The surface this binder covers, on an SMI1 / KNR4 family protein from Listeria, is largely acidic. It runs from a helix bearing an exposed phenylalanine, across a strand and loop with a tyrosine between aspartates, to a neighboring loop that offers an asparagine and an isoleucine.

Target sequence: MLVNLLRQIAEEQKSFDEEPEAPATETEILELKRRTNDDKISDVWFPDYADFLKIRNGLDYDGLVIYNANMTDTNNGFIAANEIWNENDWEDNYVFLGDSNISWYCYSITKNIFLELDKPSGDIINQFSSLNELLEAAIRNILCNIG

Starting design, a 74-residue minibinder: SLSLAEIYANNEAGQGPGEVLQAVIEELEKMPDSPKVDKLRVRAARYLRMLRQGRLTASAVRTLARQLKAVAAE

Structure prediction before any mutation:
């Protein structure tokens, strides 16, 4: 369950005197929607992403980044990250939701499905029917690190 | 080698994740053993392998540098 996985991360963050990411404000989420390109916004992925942001405004843990709603965050902001990744010549129309050392996590507009893409090839290595399934898989990968 | 202040400044600037990682490893080697320090040493070793594979990101090193800062302040 996603909530239990986020709690495990928060416990480790707190053990190192870090605070877990605070929830995004309603204003931040509304501005995020306004700033997202009209041809990429949809009722399929955005409400689920907004629900996640209301729990935690992104994640930056052990190499996993889930993008946040901060418009000025050039490292981990959703808008900034999508500007960077969309400079690549992708064969599909993607909305990027996060990345790790080895993967991009995204939503395919044309396929209407959540994906994990291999870095650097861009090959599809996993598909998910929901954002929560994608997030759980991404977080389990970093919690189950081989070491 | 980088001092702790330089590690934190370079991490904030997003500069040279390999250089930051190497400096973090050097600082962890100097520290007394503890469960937290040992955990960070294991994490750093994993990141060093990822660096050699060309797969290390600035985010991974940022996590490690923040955790080093917390342990060093104890």
């Amino acid at each position: 369950m996603l909530v239990n996985l986020l709690r495990q991360i928060a416990e480790e963050q707190k053990s190192f005197d870090e605070e877990p990411e605070a929830p995004a404000t309603e204003t931040e989420i509304l501005e995020l929607k306004r700033r997202t390109n009209d041809d990429k916004i949809s009722d399929v992925w955005f409400p689920d992403y907004a629900d996640f942001l209301k729990i935690r405004n992104g994640l930056d843990y052990d190499g996993l980044v889930i993008y946040n709603a901060n418009m000025t965050d050039t490292n981990n902001g959703f808008i900034a990250a999508n500007e960077i990744w969309n400079e690549n010549d992708w064969e599909d129309n993607y909305v990027f939701l996060g990345d790790s050392n080895i993967s991009w996590y995204c939503y395919s507009i044309t396929k209407n499905i959540f994906l994990e893409l291999d870095k650097p090839s861009g090959d599809i290595i996993n598909q998910f029917s929901s954002l929560n399934e994608l997030l759980e898989a991404a977080i389990r990968n970093i919690l189950c690190n081989i070491g | 080698s980088l001092s702790l202040a330089e590690i934190y400044a370079n991490n904030e600037a997003g500069q040279g994740p390999g250089e930051v990682l190497q400096a973090v490893i050097e600082e962890l080697e100097k520290m007394p053993d503890s469960p937290k320090v040992d955990k960070l040493r294991v994490r750093a070793a994993r990141y060093l392998r990822m660096l050699r594979q060309g797969r290390l990101t600035a985010s991974a090193v940022r996590t490690l540098a923040r955790q080093l800062k917390a342990v060093a302040a104890e």

At the start, binder helices 3 and 4 surround target F16 and bring arginines up to target E12, E18, D60 and D62. The loop between those helices lies against target N101 and I102. However reasonable they look, all structures and binding effects here are computed, not measured. Each variant is made from, and compared with, the best design so far, called the working design.

## Variant 1: R49K

R49K scores level with the working design and is not kept. Neither arginine nor lysine holds a contact with the target from this position in helix 3, and the charge is preserved. Binder K39 slips off target F16 at no evident cost.

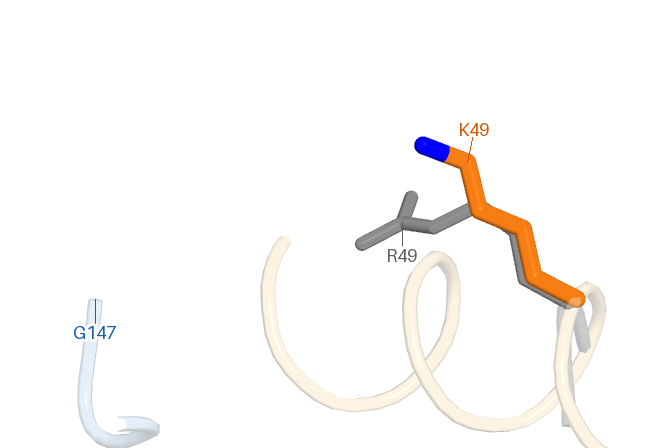
R49K near target G147, with the old side chain in gray, the new one in orange and the target in blue. Each close-up shows one of several predicted models, with close polar atoms joined by dashes; the description keeps to bonds found in a majority of the models.

## Variant 2: Y47I and M50F

Together, Y47I and M50F leave predicted binding about the same, and neither is kept. In helix 3, I47 only grazes target D62, to which the tyrosine hydrogen-bonds, while F50 rests on target N101 as methionine does. The salt bridges from binder R43 to target D62 and binder R55 to target D118 disappear. New contacts from helix 4 to target Y61 and G63 may compensate.

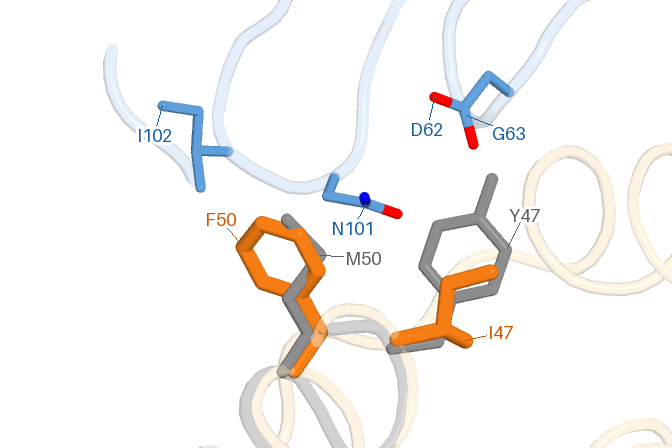
Y47I and M50F with target D62, G63, N101 and I102.

## Variant 3: G14D and T57S

The loop edits G14D and T57S are computed to be neutral as a pair and are set aside. Binder position 14 has no lasting target contact in either form. S57 retains threonine's hydrogen bonds to target N101 but loses the packing, which suggests that the methyl group contributes little.

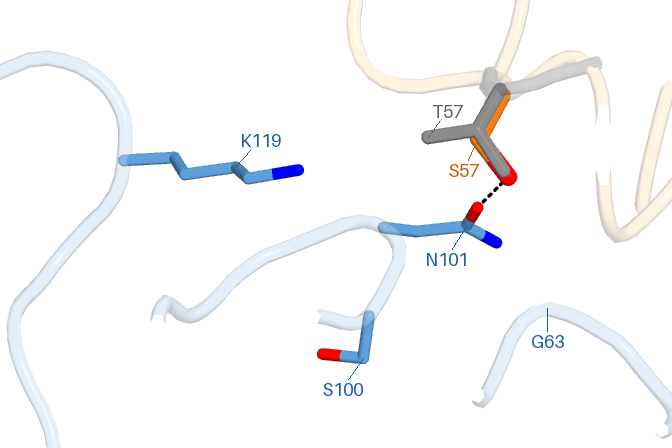
T57S among target G63, S100, N101 and K119.

## Variant 4: Q67S

Q67S gives a poorer predicted binder, so glutamine stays. Q67, in helix 4, lies against target F16, and serine may be too short to fill that space. The variant cannot be placed reliably on the target, so its contacts are unknown.

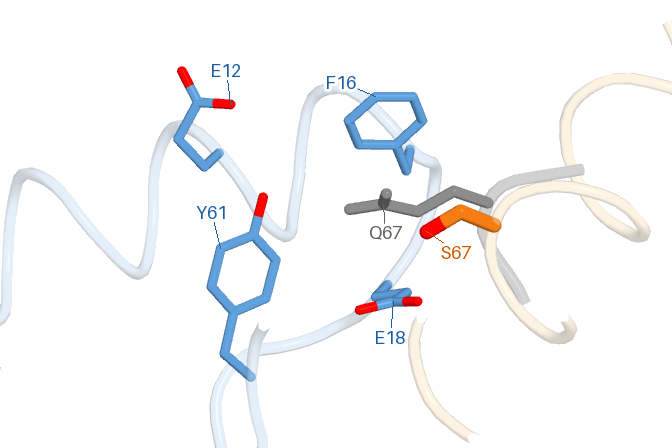
Q67S with target E12, F16, E18 and Y61.

## Variant 5: R43L

R43L is computed to be unfavorable and is dropped. From helix 3, R43 forms salt bridges with target E12 and D62 and also leans on D62. The variant's binding arrangement is uncertain, but a hydrocarbon side chain would plausibly leave those carboxylates short of a partner.

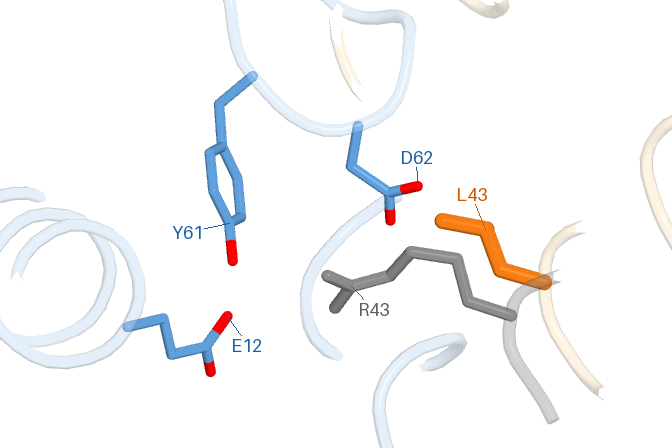
R43L beside target E12, Y61 and D62.

## Variant 6: R55M

With R55M, predicted binding hardly moves, and the working design stands. This loop arginine touches target I102, pairs with D118 and hydrogen-bonds to the K119 backbone. Methionine preserves only the I102 contact, so the polar interactions appear dispensable.

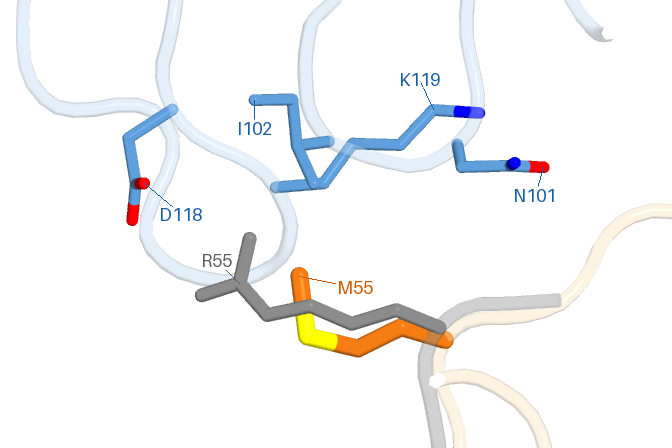
R55M with target N101, I102, D118 and K119.

## Variant 7: A13E and R55Y

The variant carrying A13E and R55Y scores about even with the working design and is not adopted. Binder loop position 13 holds no target contact before or after. Y55, like methionine, keeps just the contact with target I102, consistent with packing being enough here. Elsewhere, binder T63 meets target Y61 and binder M50 leaves target N101.

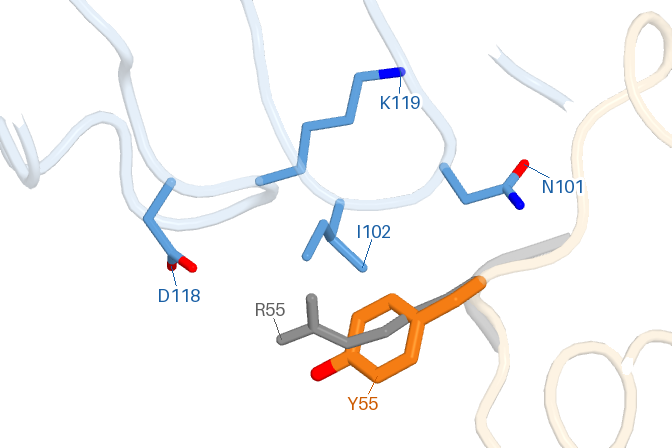
R55Y with target N101, I102, D118 and K119.

## Variant 8: V24A

V24A scores above the working design and is carried forward. Neither side chain engages the target from this site in helix 2. In helix 4, however, T63 now rests against target Y61 and Q67 hydrogen-bonds to it. The smaller residue may let the helices settle differently, although these contacts also appear in variant 2 without a net benefit.

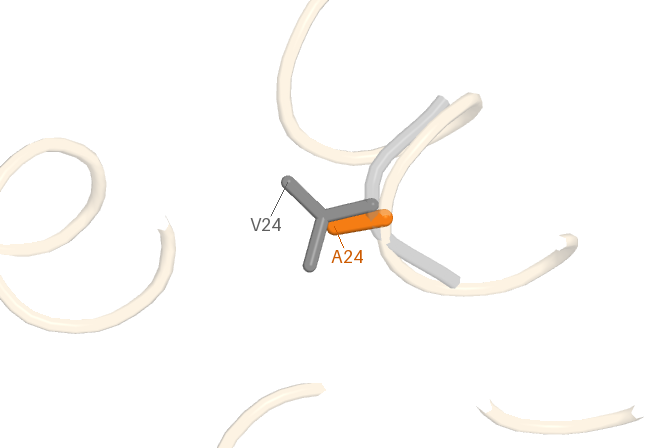
V24A, with no target residue near enough to draw.

## Variant 9: A70V

A70V makes no clear difference to predicted binding, and alanine remains. A70 sits against target F16 from helix 4. The larger valine also reaches target D17, but nonpolar contact with an aspartate probably offers little.

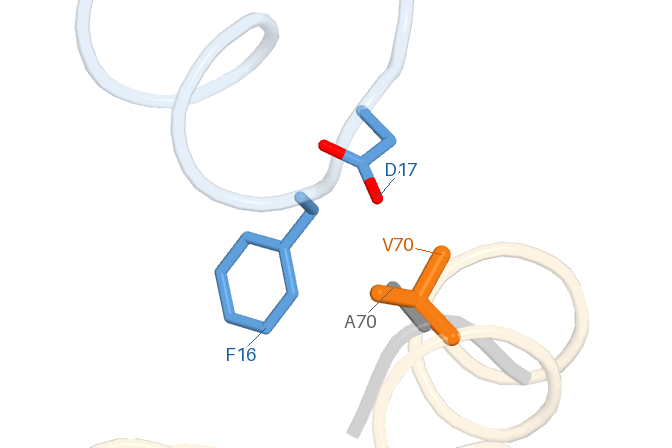
A70V next to target F16 and D17.

## Variant 10: R46D

The charge reversal R46D is computed to be neutral and is not kept. R46, in helix 3, forms a salt bridge with target D62 and lies along target N145, whereas aspartate only brushes N145. Binder S59 gains a hydrogen bond to the backbone of target G63. Either this offsets the loss, or R46 matters less than its contacts suggest.

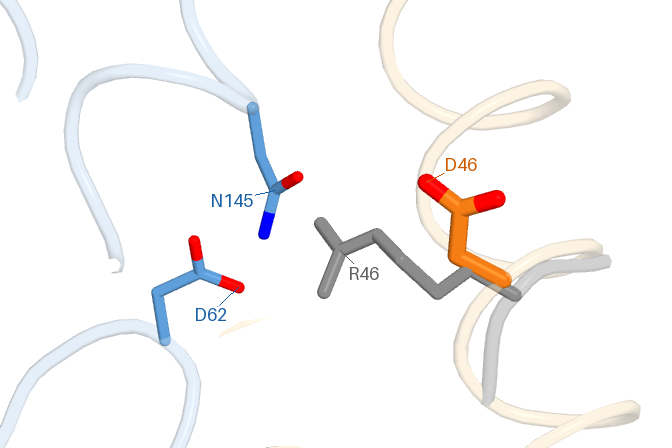
R46D with target D62 and N145.

## Variant 11: R62Y

R62Y scores below the working design, so arginine is retained. In the current model, R62 of helix 4 forms a salt bridge with target D60, while tyrosine finds no stable partner. Binder R66 also loses its packing against target E18 and its hydrogen bond to the D60 backbone, and binder S59 comes away from target G63. Removing the charge seems to loosen this helix on the acidic surface.

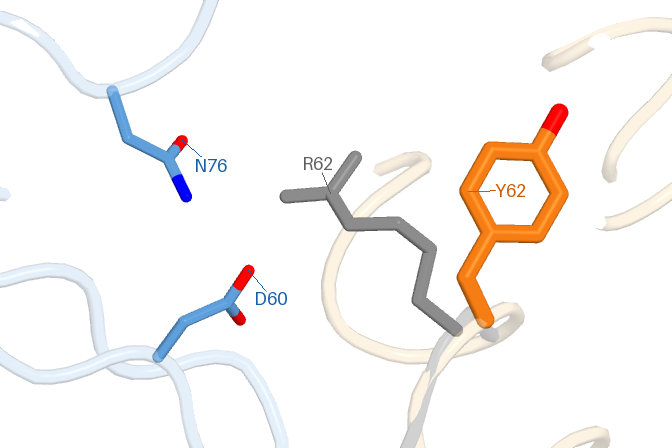
R62Y near target D60 and N76.

## Variant 12: G16D

G16D yields an equivalent predicted binder and is left out. Neither residue makes a persistent target contact from this binder loop, which appears to tolerate the added charge.

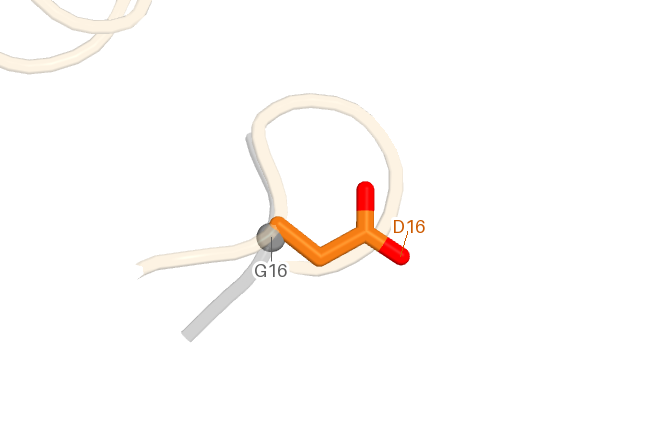
G16D, with no target residue close enough to show.

## Variant 13: Y47N and Q67M

Combining Y47N with Q67M is computed to be unfavorable, and both are dropped. N47 loses the tyrosine's hydrogen bond to target D62. M67 touches target E12 and F16 but lacks glutamine's hydrogen bond to target Y61. New hydrogen bonds from binder R43 and S59 apparently fail to compensate, and this variant alone cannot assign the cost to either edit.

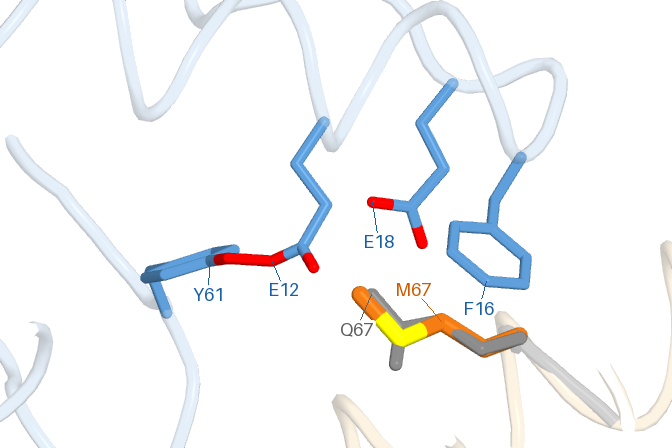
Q67M with target E12, F16, E18 and Y61.

## Variant 14: R43H and Q67I

R43H with Q67I scores far below the working design and is discarded. No dependable model of the complex emerges. Histidine, shorter and mostly uncharged, is unlikely to replace arginine's salt bridges to target E12 and D62, and isoleucine's side chain cannot hydrogen-bond to target Y61. Both edits may contribute, given the earlier single edits at these positions.

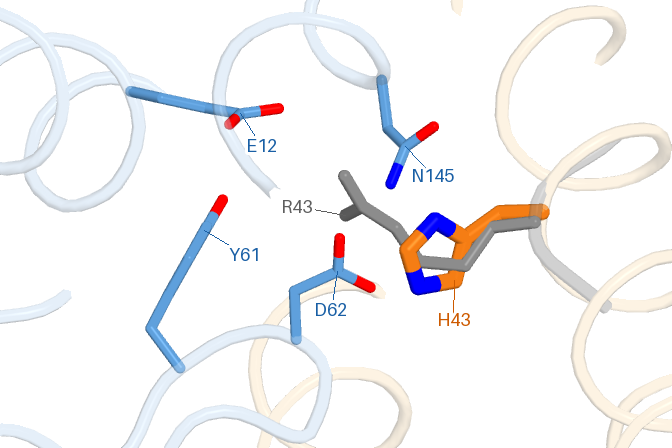
R43H, laid onto the earlier design's pose, with target E12, Y61, D62 and N145.

## Variant 15: M50L

M50L is computed to be favorable and joins V24A in the working design. Leucine sits against target N101 just as methionine does, so the contacts do not explain the gain. Its compact, less flexible shape may suit the site, since the bulkier phenylalanine brings no benefit when paired with Y47I.

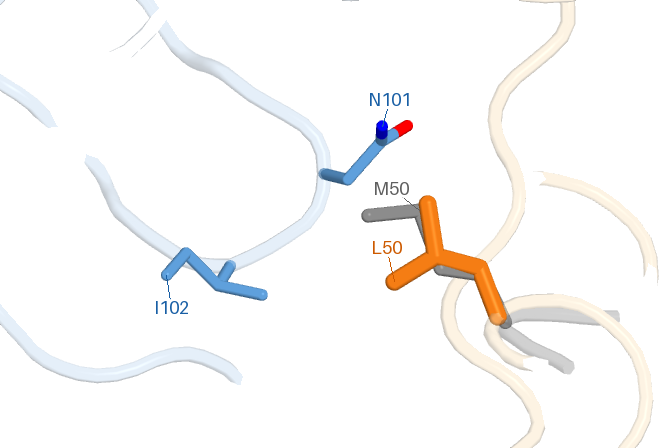
M50L beside target N101 and I102.

## Variant 16: Q67M

On its own, Q67M makes a poorer predicted binder and is not kept. Methionine spreads over target E12, F16 and Y61 but gives up the hydrogen bond to Y61, and binder K39 loses touch with F16. This edit could therefore account for the result of variant 13. Taken with serine and isoleucine, it suggests that the position needs both glutamine's reach and its polar tip.

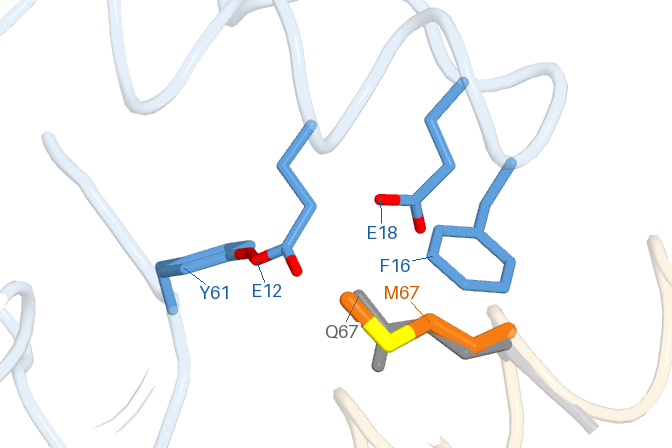
Q67M among target E12, F16, E18 and Y61.

## Variant 17: P17K and T63H

P17K and T63H together give a better predicted binder, and both are carried forward. Position 17, in helix 2, has no sustained target contact either way. In helix 4, H63 keeps threonine's contact with target Y61 and its hydrogen bond to the D62 backbone, and trades packing against D62 for a hydrogen bond to target E18.

In helix 1, A5 gains contact with target P120 and Y8 with target W104. Meanwhile, binder R43 loses its salt bridge to target E12, and binder S59 its hydrogen bond to target D60. Histidine's longer reach is a plausible source of the gain, but neither edit is tested alone.

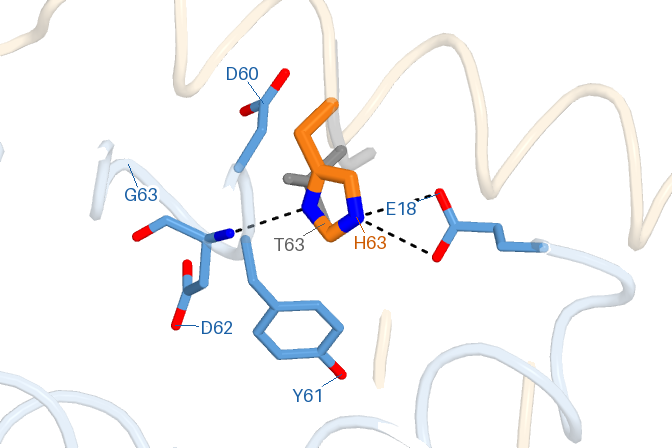
T63H with target E18, D60, Y61, D62 and G63.

## Variant 18: I7M

I7M scores on a par with the working design, and isoleucine stays. Both side chains lie against target W85 and N88 from helix 1, so either hydrophobic shape seems adequate.

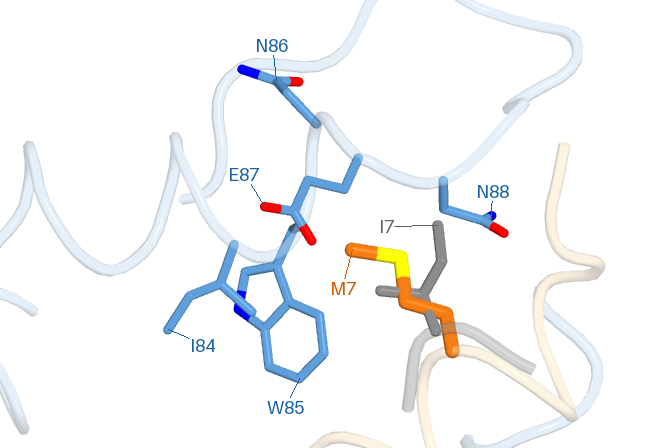
I7M alongside target I84, W85, N86, E87 and N88.

## The resulting design

The best design overall is variant 17, which carries P17K, V24A, M50L and T63H. It scores far above the start, and its interface is predicted with confidence.

Final sequence: SLSLAEIYANNEAGQGKGEVLQAAIEELEKMPDSPKVDKLRVRAARYLRLLRQGRLTASAVRHLARQLKAVAAE

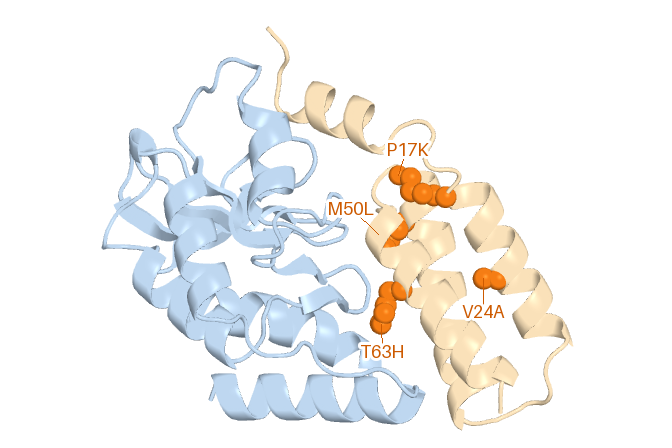
The whole final complex, with the target in pale blue, the binder in pale orange and side chains that differ from the start as orange spheres.

## What this target wants

The predictions favor a binder that covers target F16 and meets the nearby acidic surface with long basic or polar side chains. Binder K36, L40, Q67 and V71 surround F16. Glutamine is the preferred residue among those tried at 67, where it can also hydrogen-bond to target Y61 or, in the final model, E18. Arginine is favored at binder 43, facing target D62, and at binder 62, whose partner shifts between models. Binder R66, never edited, pairs with target E18 and D60.

Histidine at binder 63 is favored in combination with K17, as are leucine at 50 against target N101 and alanine at 24, off the interface. Binder L4, I7 and Y8 add nonpolar cover over target W85, W90, W104 and P120, though only position 7 is varied.

The edits to avoid, by these predictions, are shortening binder Q67 or making it nonpolar, and replacing R43 or R62 with uncharged residues. Binder R46 and R55 give up their salt bridges with little computed effect, so a salt bridge in a model does not by itself mark an essential position.